Side-chain swaps in a minibinder against a RelE/ParE family toxin

This site asks a binder to accommodate opposite charges and exposed hydrocarbon within a small area. Its strands and loops carry carboxylates beside a tyrosine and aliphatic side chains, while an adjacent helix mixes basic and nonpolar residues. The target is a type II toxin-antitoxin system RelE/ParE family toxin from Planctomycetota, possibly one domain of it. All structures and outcomes here are computational predictions, not assay results.

Target sequence: MAKWKIELKDVGPGRACETVVVEAENLVKAKVHAMRACRRHLPGGDIYLEAEGHYRYLVIYNLDEVGEVQLTCLDARSRGAAQPRQVQESESLT

The starting binder, which serves as the initial lead, has 88 residues and meets the target through helices 1 and 3: SERMRTRLLTFLVSQEKRRYGGDAEKIMENADEIYENLSKEVLKNKLKLTEDLIRRAYEIIMEAVPEEEKPAVKALYEIMLEVYRRLN

Folding the sequences together gives this model.
Amino acid sequence: MAKWKIELKDVGPGRACETVVVEAENLVKAKVHAMRACRRHLPGGDIYLEAEGHYRYLVIYNLDEVGEVQLTCLDARSRGAAQPRQVQESESLT
Amino acid sequence: SERMRTRLLTFLVSQEKRRYGGDAEKIMENADEIYENLSKEVLKNKLKLTEDLIRRAYEIIMEAVPEEEKPAVKALYEIMLEVYRRLN
Repeated sequence: MAKWKIELKDVGPGRACETVVVEAENLVKAKVHAMRACRRHLPGGDIYLEAEGHYRYLVIYNLDEVGEVQLTCLDARSRGAAQPRQVQESESLT
Repeated sequence: SERMRTRLLTFLVSQEKRRYGGDAEKIMENADEIYENLSKEVLKNKLKLTEDLIRRAYEIIMEAVPEEEKPAVKALYEIMLEVYRRLN
């Protein structure tokens, strides 16, 4: 379990700039929290994160780029080592 | 580009998911209509389908949806594979 800083940058019509800190086991779960935070600003459509860099994502709302999210792992023990590998949290791809 | 094709397919599949409230039973009950709608959109947009493109859109949507909608996304993935088989 690690702490993650999630920075929303100019998200949605209100151009929301919001920072939250969450606990998440890995990057995949941290991205779920990021999408949930973006949902607060983007009603009625689908939200997806498109990788733009290391822990940096474009927010895609339907077909539009509507902001950006930056994730930062705040766990001090993790910062002294390689960044956690991307791990998809899913029930199954079945 | 590949990115734009991925966004478009993800959007089209997500529209069908929303239309049926993310309900797998409703999607399966209306599979023929969904197949026809998706086939029409693929042809209208000249979207070149591949198995990799369909899998990528599936993975993106599965990552984004709550657990209760995942069976619906799986059903839509199977419909998209059928669209691919018929158009290619």

1. F11R replaces a phenylalanine in binder helix 1 that rests against target loop residues N62 and L63. The candidate underperforms in silico and is dropped. No reliable pose emerges, possibly because a charged side chain is a poor substitute for an aromatic face next to leucine.

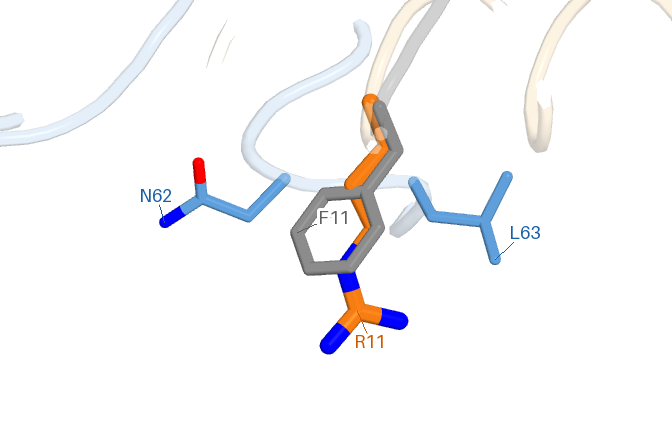
F11R beside target N62 and L63, with the old side chain gray, the new one orange and target residues blue. The close-ups each come from a single predicted structure, whose polar contacts are dashed; only those that persist from model to model count as bonds in the text.

2. K70H alters a helix 4 lysine that has no persistent contact with the target. The ranking is essentially unchanged, and the lysine stays. Histidine finds no lasting partner either, consistent with a position outside the interface.

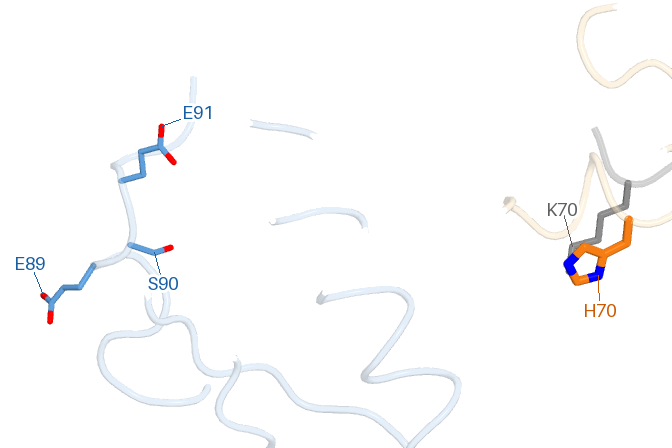
K70H, shown with target E89, S90 and E91.

3. T10I/E78Q changes a helix 1 threonine lying against target Y48 and a helix 4 glutamate that does not engage the target. The pair is expected to enhance affinity and becomes the current lead. Binder I10 still meets Y48, while Q78 remains uninvolved. Trading a hydroxyl for more hydrocarbon plausibly suits the tyrosine ring, although neither swap is tested alone.

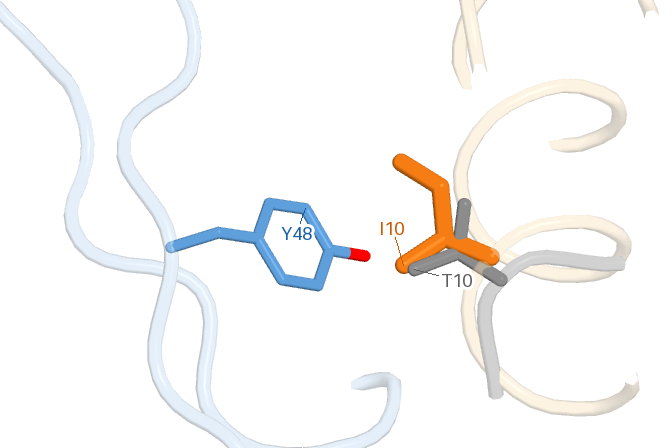
T10I beside target Y48.

4. R3D reverses the charge of a helix 1 arginine that forms salt bridges with target E50 and E52. The result is a large predicted loss, and the swap is discarded. The binder cannot be placed with confidence, probably because aspartate brings repulsion to a pair of glutamates that previously attracted this position.

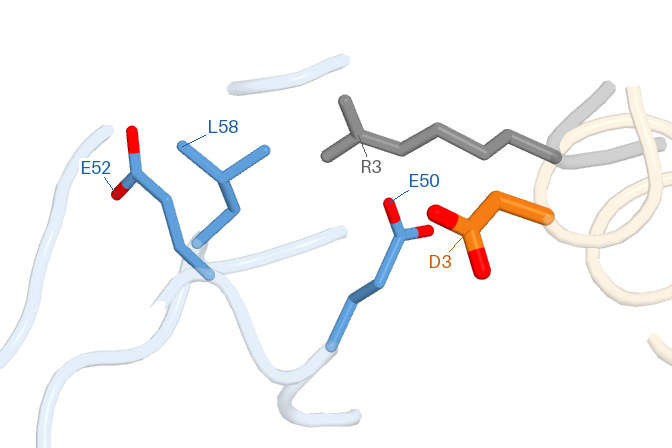
R3D with target E50, E52 and L58.

5. R3K/T6M/I61L revisits that arginine, together with T6 in helix 1 and I61 in helix 3, neither of which holds a stable target contact. This candidate outperforms the current lead in silico and replaces it. Binder K3 keeps the bridges to E50 and E52 and also lies against E50; M6 grazes target Y48, and L61 stays clear. Elsewhere, the backbone of binder A64 gains a hydrogen bond to target R39, and binder E69 approaches the like-charged target D46. Binder S14 and A64 lose their packing against target D46 and M35, respectively. These mixed changes do not single out a responsible swap.

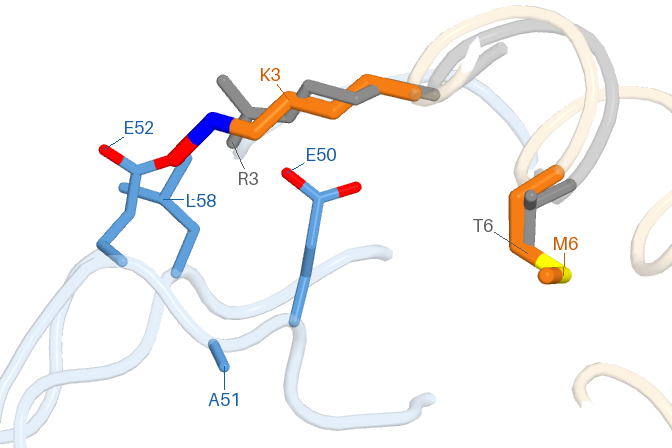
R3K and T6M with target E50, A51, E52 and L58.

6. K3A/M6I/E59D changes the lysine paired with target E50 and E52, the methionine grazing target Y48, and a helix 3 glutamate without a regular partner. The combination is expected to reduce affinity and is set aside. Binder A3 only brushes E50, I6 remains marginal at Y48, and D59 has no steady contact, though A64 regains target M35. The missing positive charge is the likeliest cause, but it is not isolated.

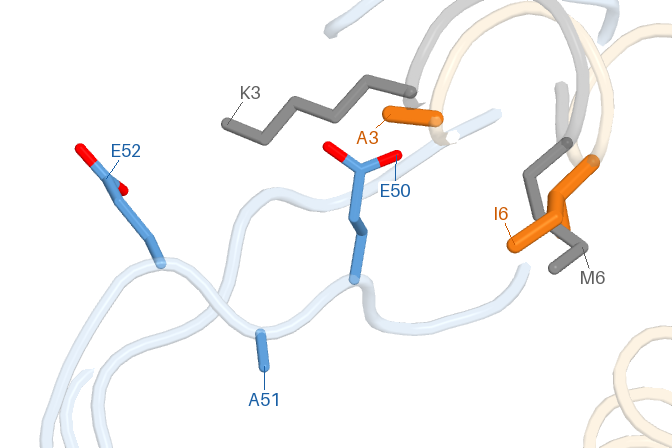
K3A and M6I near target E50, A51 and E52.

7. K3R/E63F restores arginine opposite target E50 and E52 and replaces a helix 3 glutamate that forms a salt bridge with target K31. The candidate ranks lower, so the current lead stands. Binder R3 keeps the lysine's contacts, and F63 spreads across V28, K31, V32 and M35 on the target helix. The added packing does not explain the loss. The rigid ring may fit awkwardly, or the return to arginine may carry a cost.

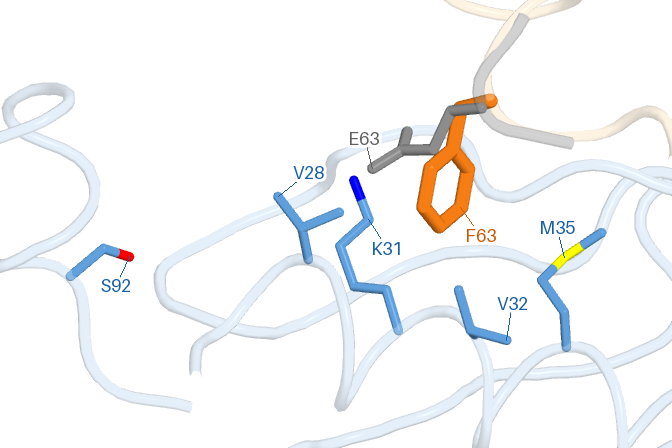
E63F with target V28, K31, V32, M35 and S92.

8. E59W puts a large aromatic residue at a helix 3 position with no sustained target contact. The candidate performs comparably in silico and is not adopted. Tryptophan also fails to settle against the target, so its extra surface apparently goes unused.

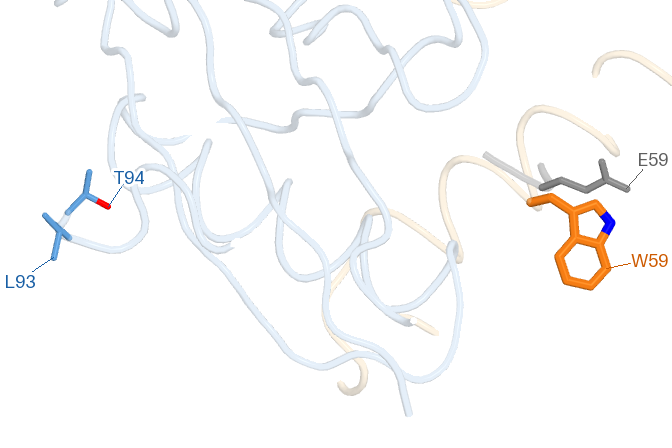
E59W, shown with target L93 and T94.

9. I60L exchanges the helix 3 isoleucine that contacts target Y48 for its isomer. The predicted effect is neutral, and isoleucine is retained. Leucine covers the same ring, suggesting that the branch point matters little when size and nonpolar character are preserved.

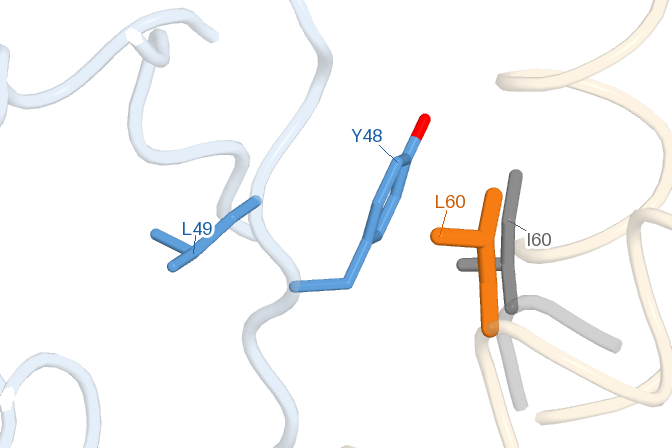
I60L beside target Y48 and L49.

10. R7K/F11H/E63S alters several contact residues. Binder R7, in helix 1, forms salt bridges with target E50 and E65 and lies against target I60; binder F11 meets target N62 and L63; binder E63 pairs with target K31. Together the swaps are predicted to destabilize the complex severely, and none is kept. No dependable pose remains. A shorter cation, a more polar ring and a lost ion pair could each contribute.

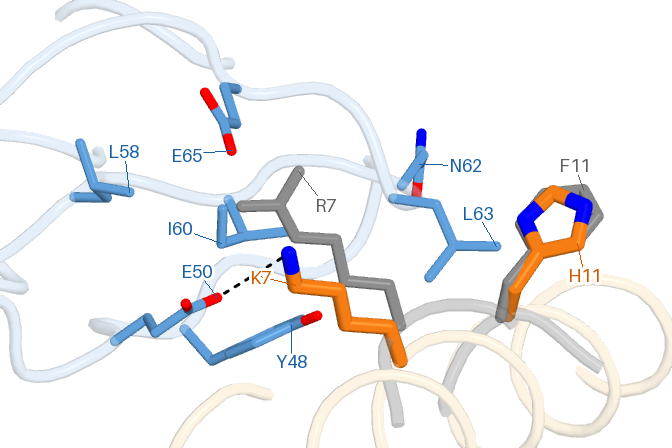
R7K and F11H with target Y48, E50, L58, I60, N62, L63 and E65.

11. R7E places an acid where the binder's arginine spans target E50 and E65 and contacts target I60. It ranks far lower and is rejected. The binding mode becomes uncertain, as might be expected when a carboxylate is introduced between other carboxylates.

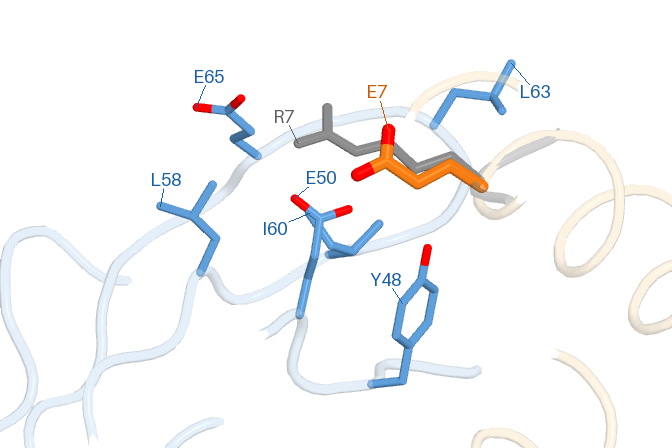
R7E laid onto the earlier design's pose, with target Y48, E50, L58, I60, L63 and E65.

12. I10M/F11P changes neighbors in helix 1 that contact target Y48 and target N62 and L63, respectively. A large predicted loss follows, leaving the current lead in place. The model offers no trustworthy pose. Proline is the stronger suspect, since it removes the aromatic ring and cannot donate a helical backbone hydrogen bond, but methionine's share is unknown.

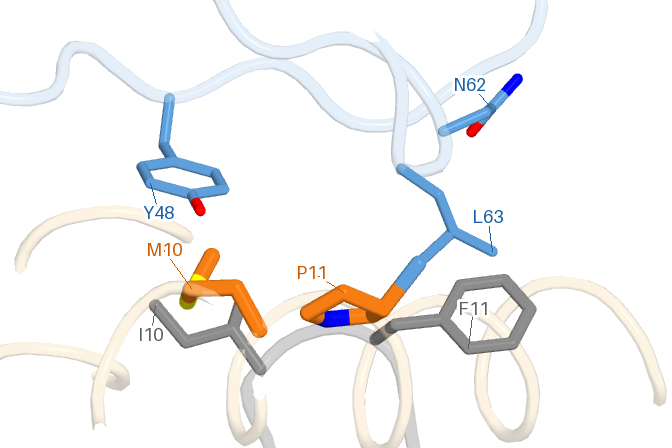
F11P and I10M with target Y48, N62 and L63.

13. E59K/I60L/A64V acts on helix 3. Binder E59 has no regular partner, I60 meets target Y48, and A64 lies against Y48 while its backbone hydrogen-bonds to target R39. The candidate underperforms badly in silico and is not carried forward. Its placement is unresolved. Because I60L alone is neutral and position 59 tolerates tryptophan, crowding by the branched valine seems likely, although an effect of the new lysine cannot be excluded.

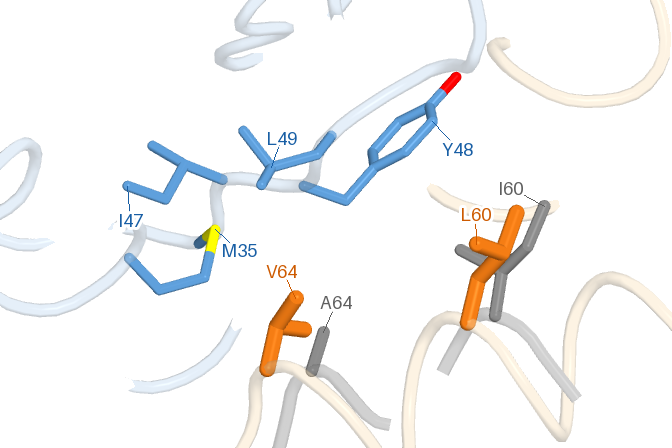
A64V and I60L with target M35, I47, Y48 and L49.

14. R7K, now alone, keeps the positive charge at the position contacting target E50, E65 and I60. The swap is expected to reduce affinity sharply and is dropped. Again no pose is reliable, so this change would suffice to explain candidate 10. Charge alone appears insufficient: arginine's reach and broad guanidinium group may be needed to engage both glutamates.

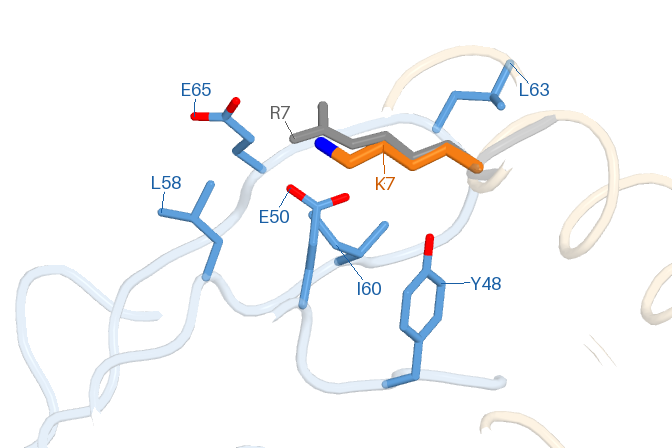
R7K laid onto the earlier design's pose, with target Y48, E50, L58, I60, L63 and E65.

15. K3R/R18D/E63D changes binder residues that form salt bridges: K3 with target E50 and E52, R18 in helix 1 with target D46, and E63 with target K31. The candidate ranks much lower and is discarded. It yields no well-defined complex. Arginine at position 3 supports a pose in other designs, which points toward repulsion between D18 and target D46, or the shorter reach of D63.

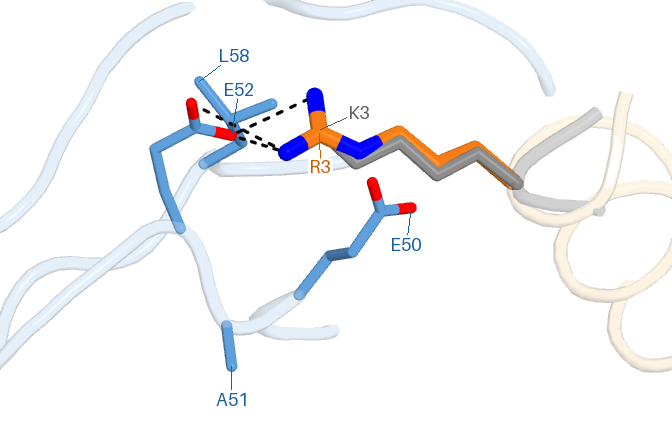
K3R with target E50, A51, E52 and L58.

16. I60H introduces an imidazole where the binder's isoleucine rests on target Y48. The predicted loss is large, and isoleucine stays. Histidine still contacts Y48, as binder M6 and R7 now do, and binder S14 returns to target D46, but the backbone bond from binder A64 to target R39 disappears. Given leucine's neutrality, a polar, flat ring probably fills this space less well than an aliphatic chain.

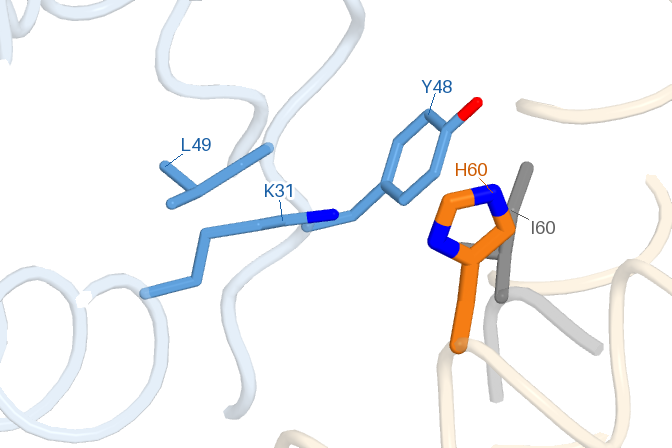
I60H with target K31, Y48 and L49.

17. E63I replaces the helix 3 glutamate paired with target K31. It outperforms the current lead by a wide margin in silico and takes its place. Isoleucine nestles against target V28, K31 and V32. Binder R7 adds a hydrogen bond to the backbone of target L63, while binder S14 and A64 recover contact with target D46 and M35. Covering the valines and the lysine's hydrocarbon stem seems worth more than an exposed salt bridge. Compact shape may matter, though phenylalanine was tried only alongside K3R.

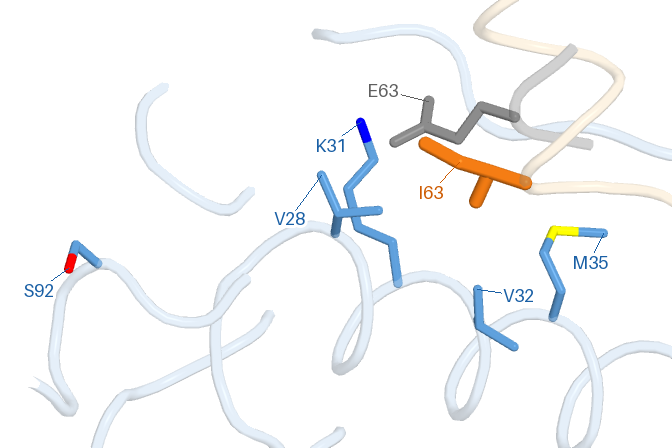
E63I with target V28, K31, V32, M35 and S92.

18. R18E reverses the charge of the helix 1 arginine that pairs with target D46. The swap is predicted to destabilize the complex strongly and is not kept. No convincing pose is found. Repulsion from D46 is the probable cause, which also fits candidate 15, with aspartate at this position.

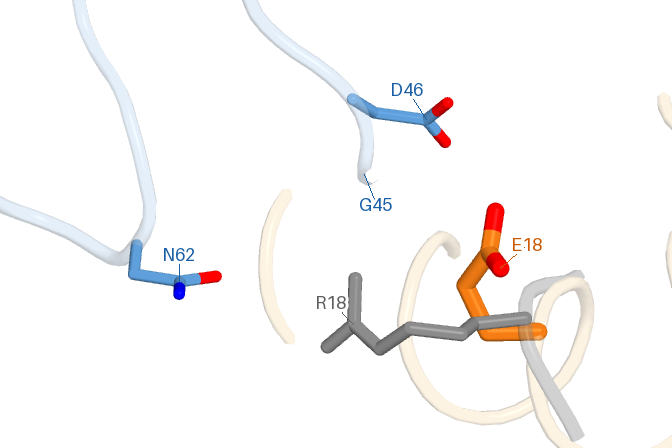
R18E with target G45, D46 and N62.

The best design overall is candidate 17, carrying R3K/T6M/T10I/I61L/E63I/E78Q. It ranks far higher than the starting binder, and its interface is modelled with confidence: SEKMRMRLLIFLVSQEKRRYGGDAEKIMENADEIYENLSKEVLKNKLKLTEDLIRRAYEILMIAVPEEEKPAVKALYQIMLEVYRRLN

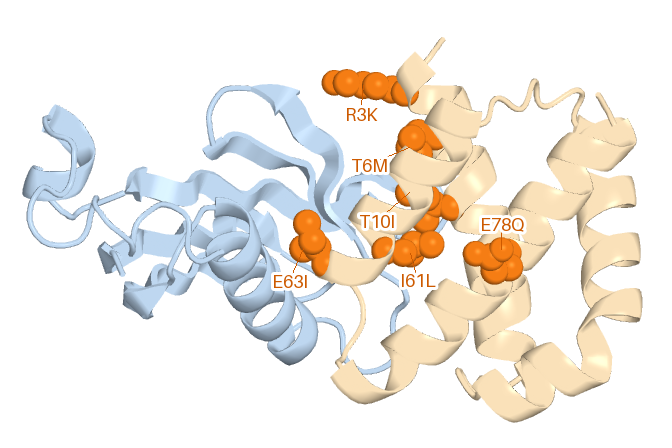
The whole final complex, with the target pale blue, the binder pale orange and side chains that differ from the start as orange spheres.

The predictions favor a binder whose helix 1 presents positive charge to the target's acids: lysine or arginine at position 3 for E50 and E52, specifically arginine at 7 for E50 and E65, and arginine at 18 for D46. Binder K17 also pairs with D46 but is untested.

They also favor nonpolar packing, with phenylalanine at binder position 11 against target N62 and L63, and isoleucine at 63 against target V28, K31 and V32. Target Y48 appears best served by isoleucine at binder position 10, isoleucine or leucine at 60, and a small alanine at 64, though the evidence for 10 and 64 comes from combined swaps. The modelled results argue against acids at binder positions 3, 7 and 18, lysine at 7, arginine or proline at 11, and histidine at 60, and show little to gain from the swaps tried at 59 and 70.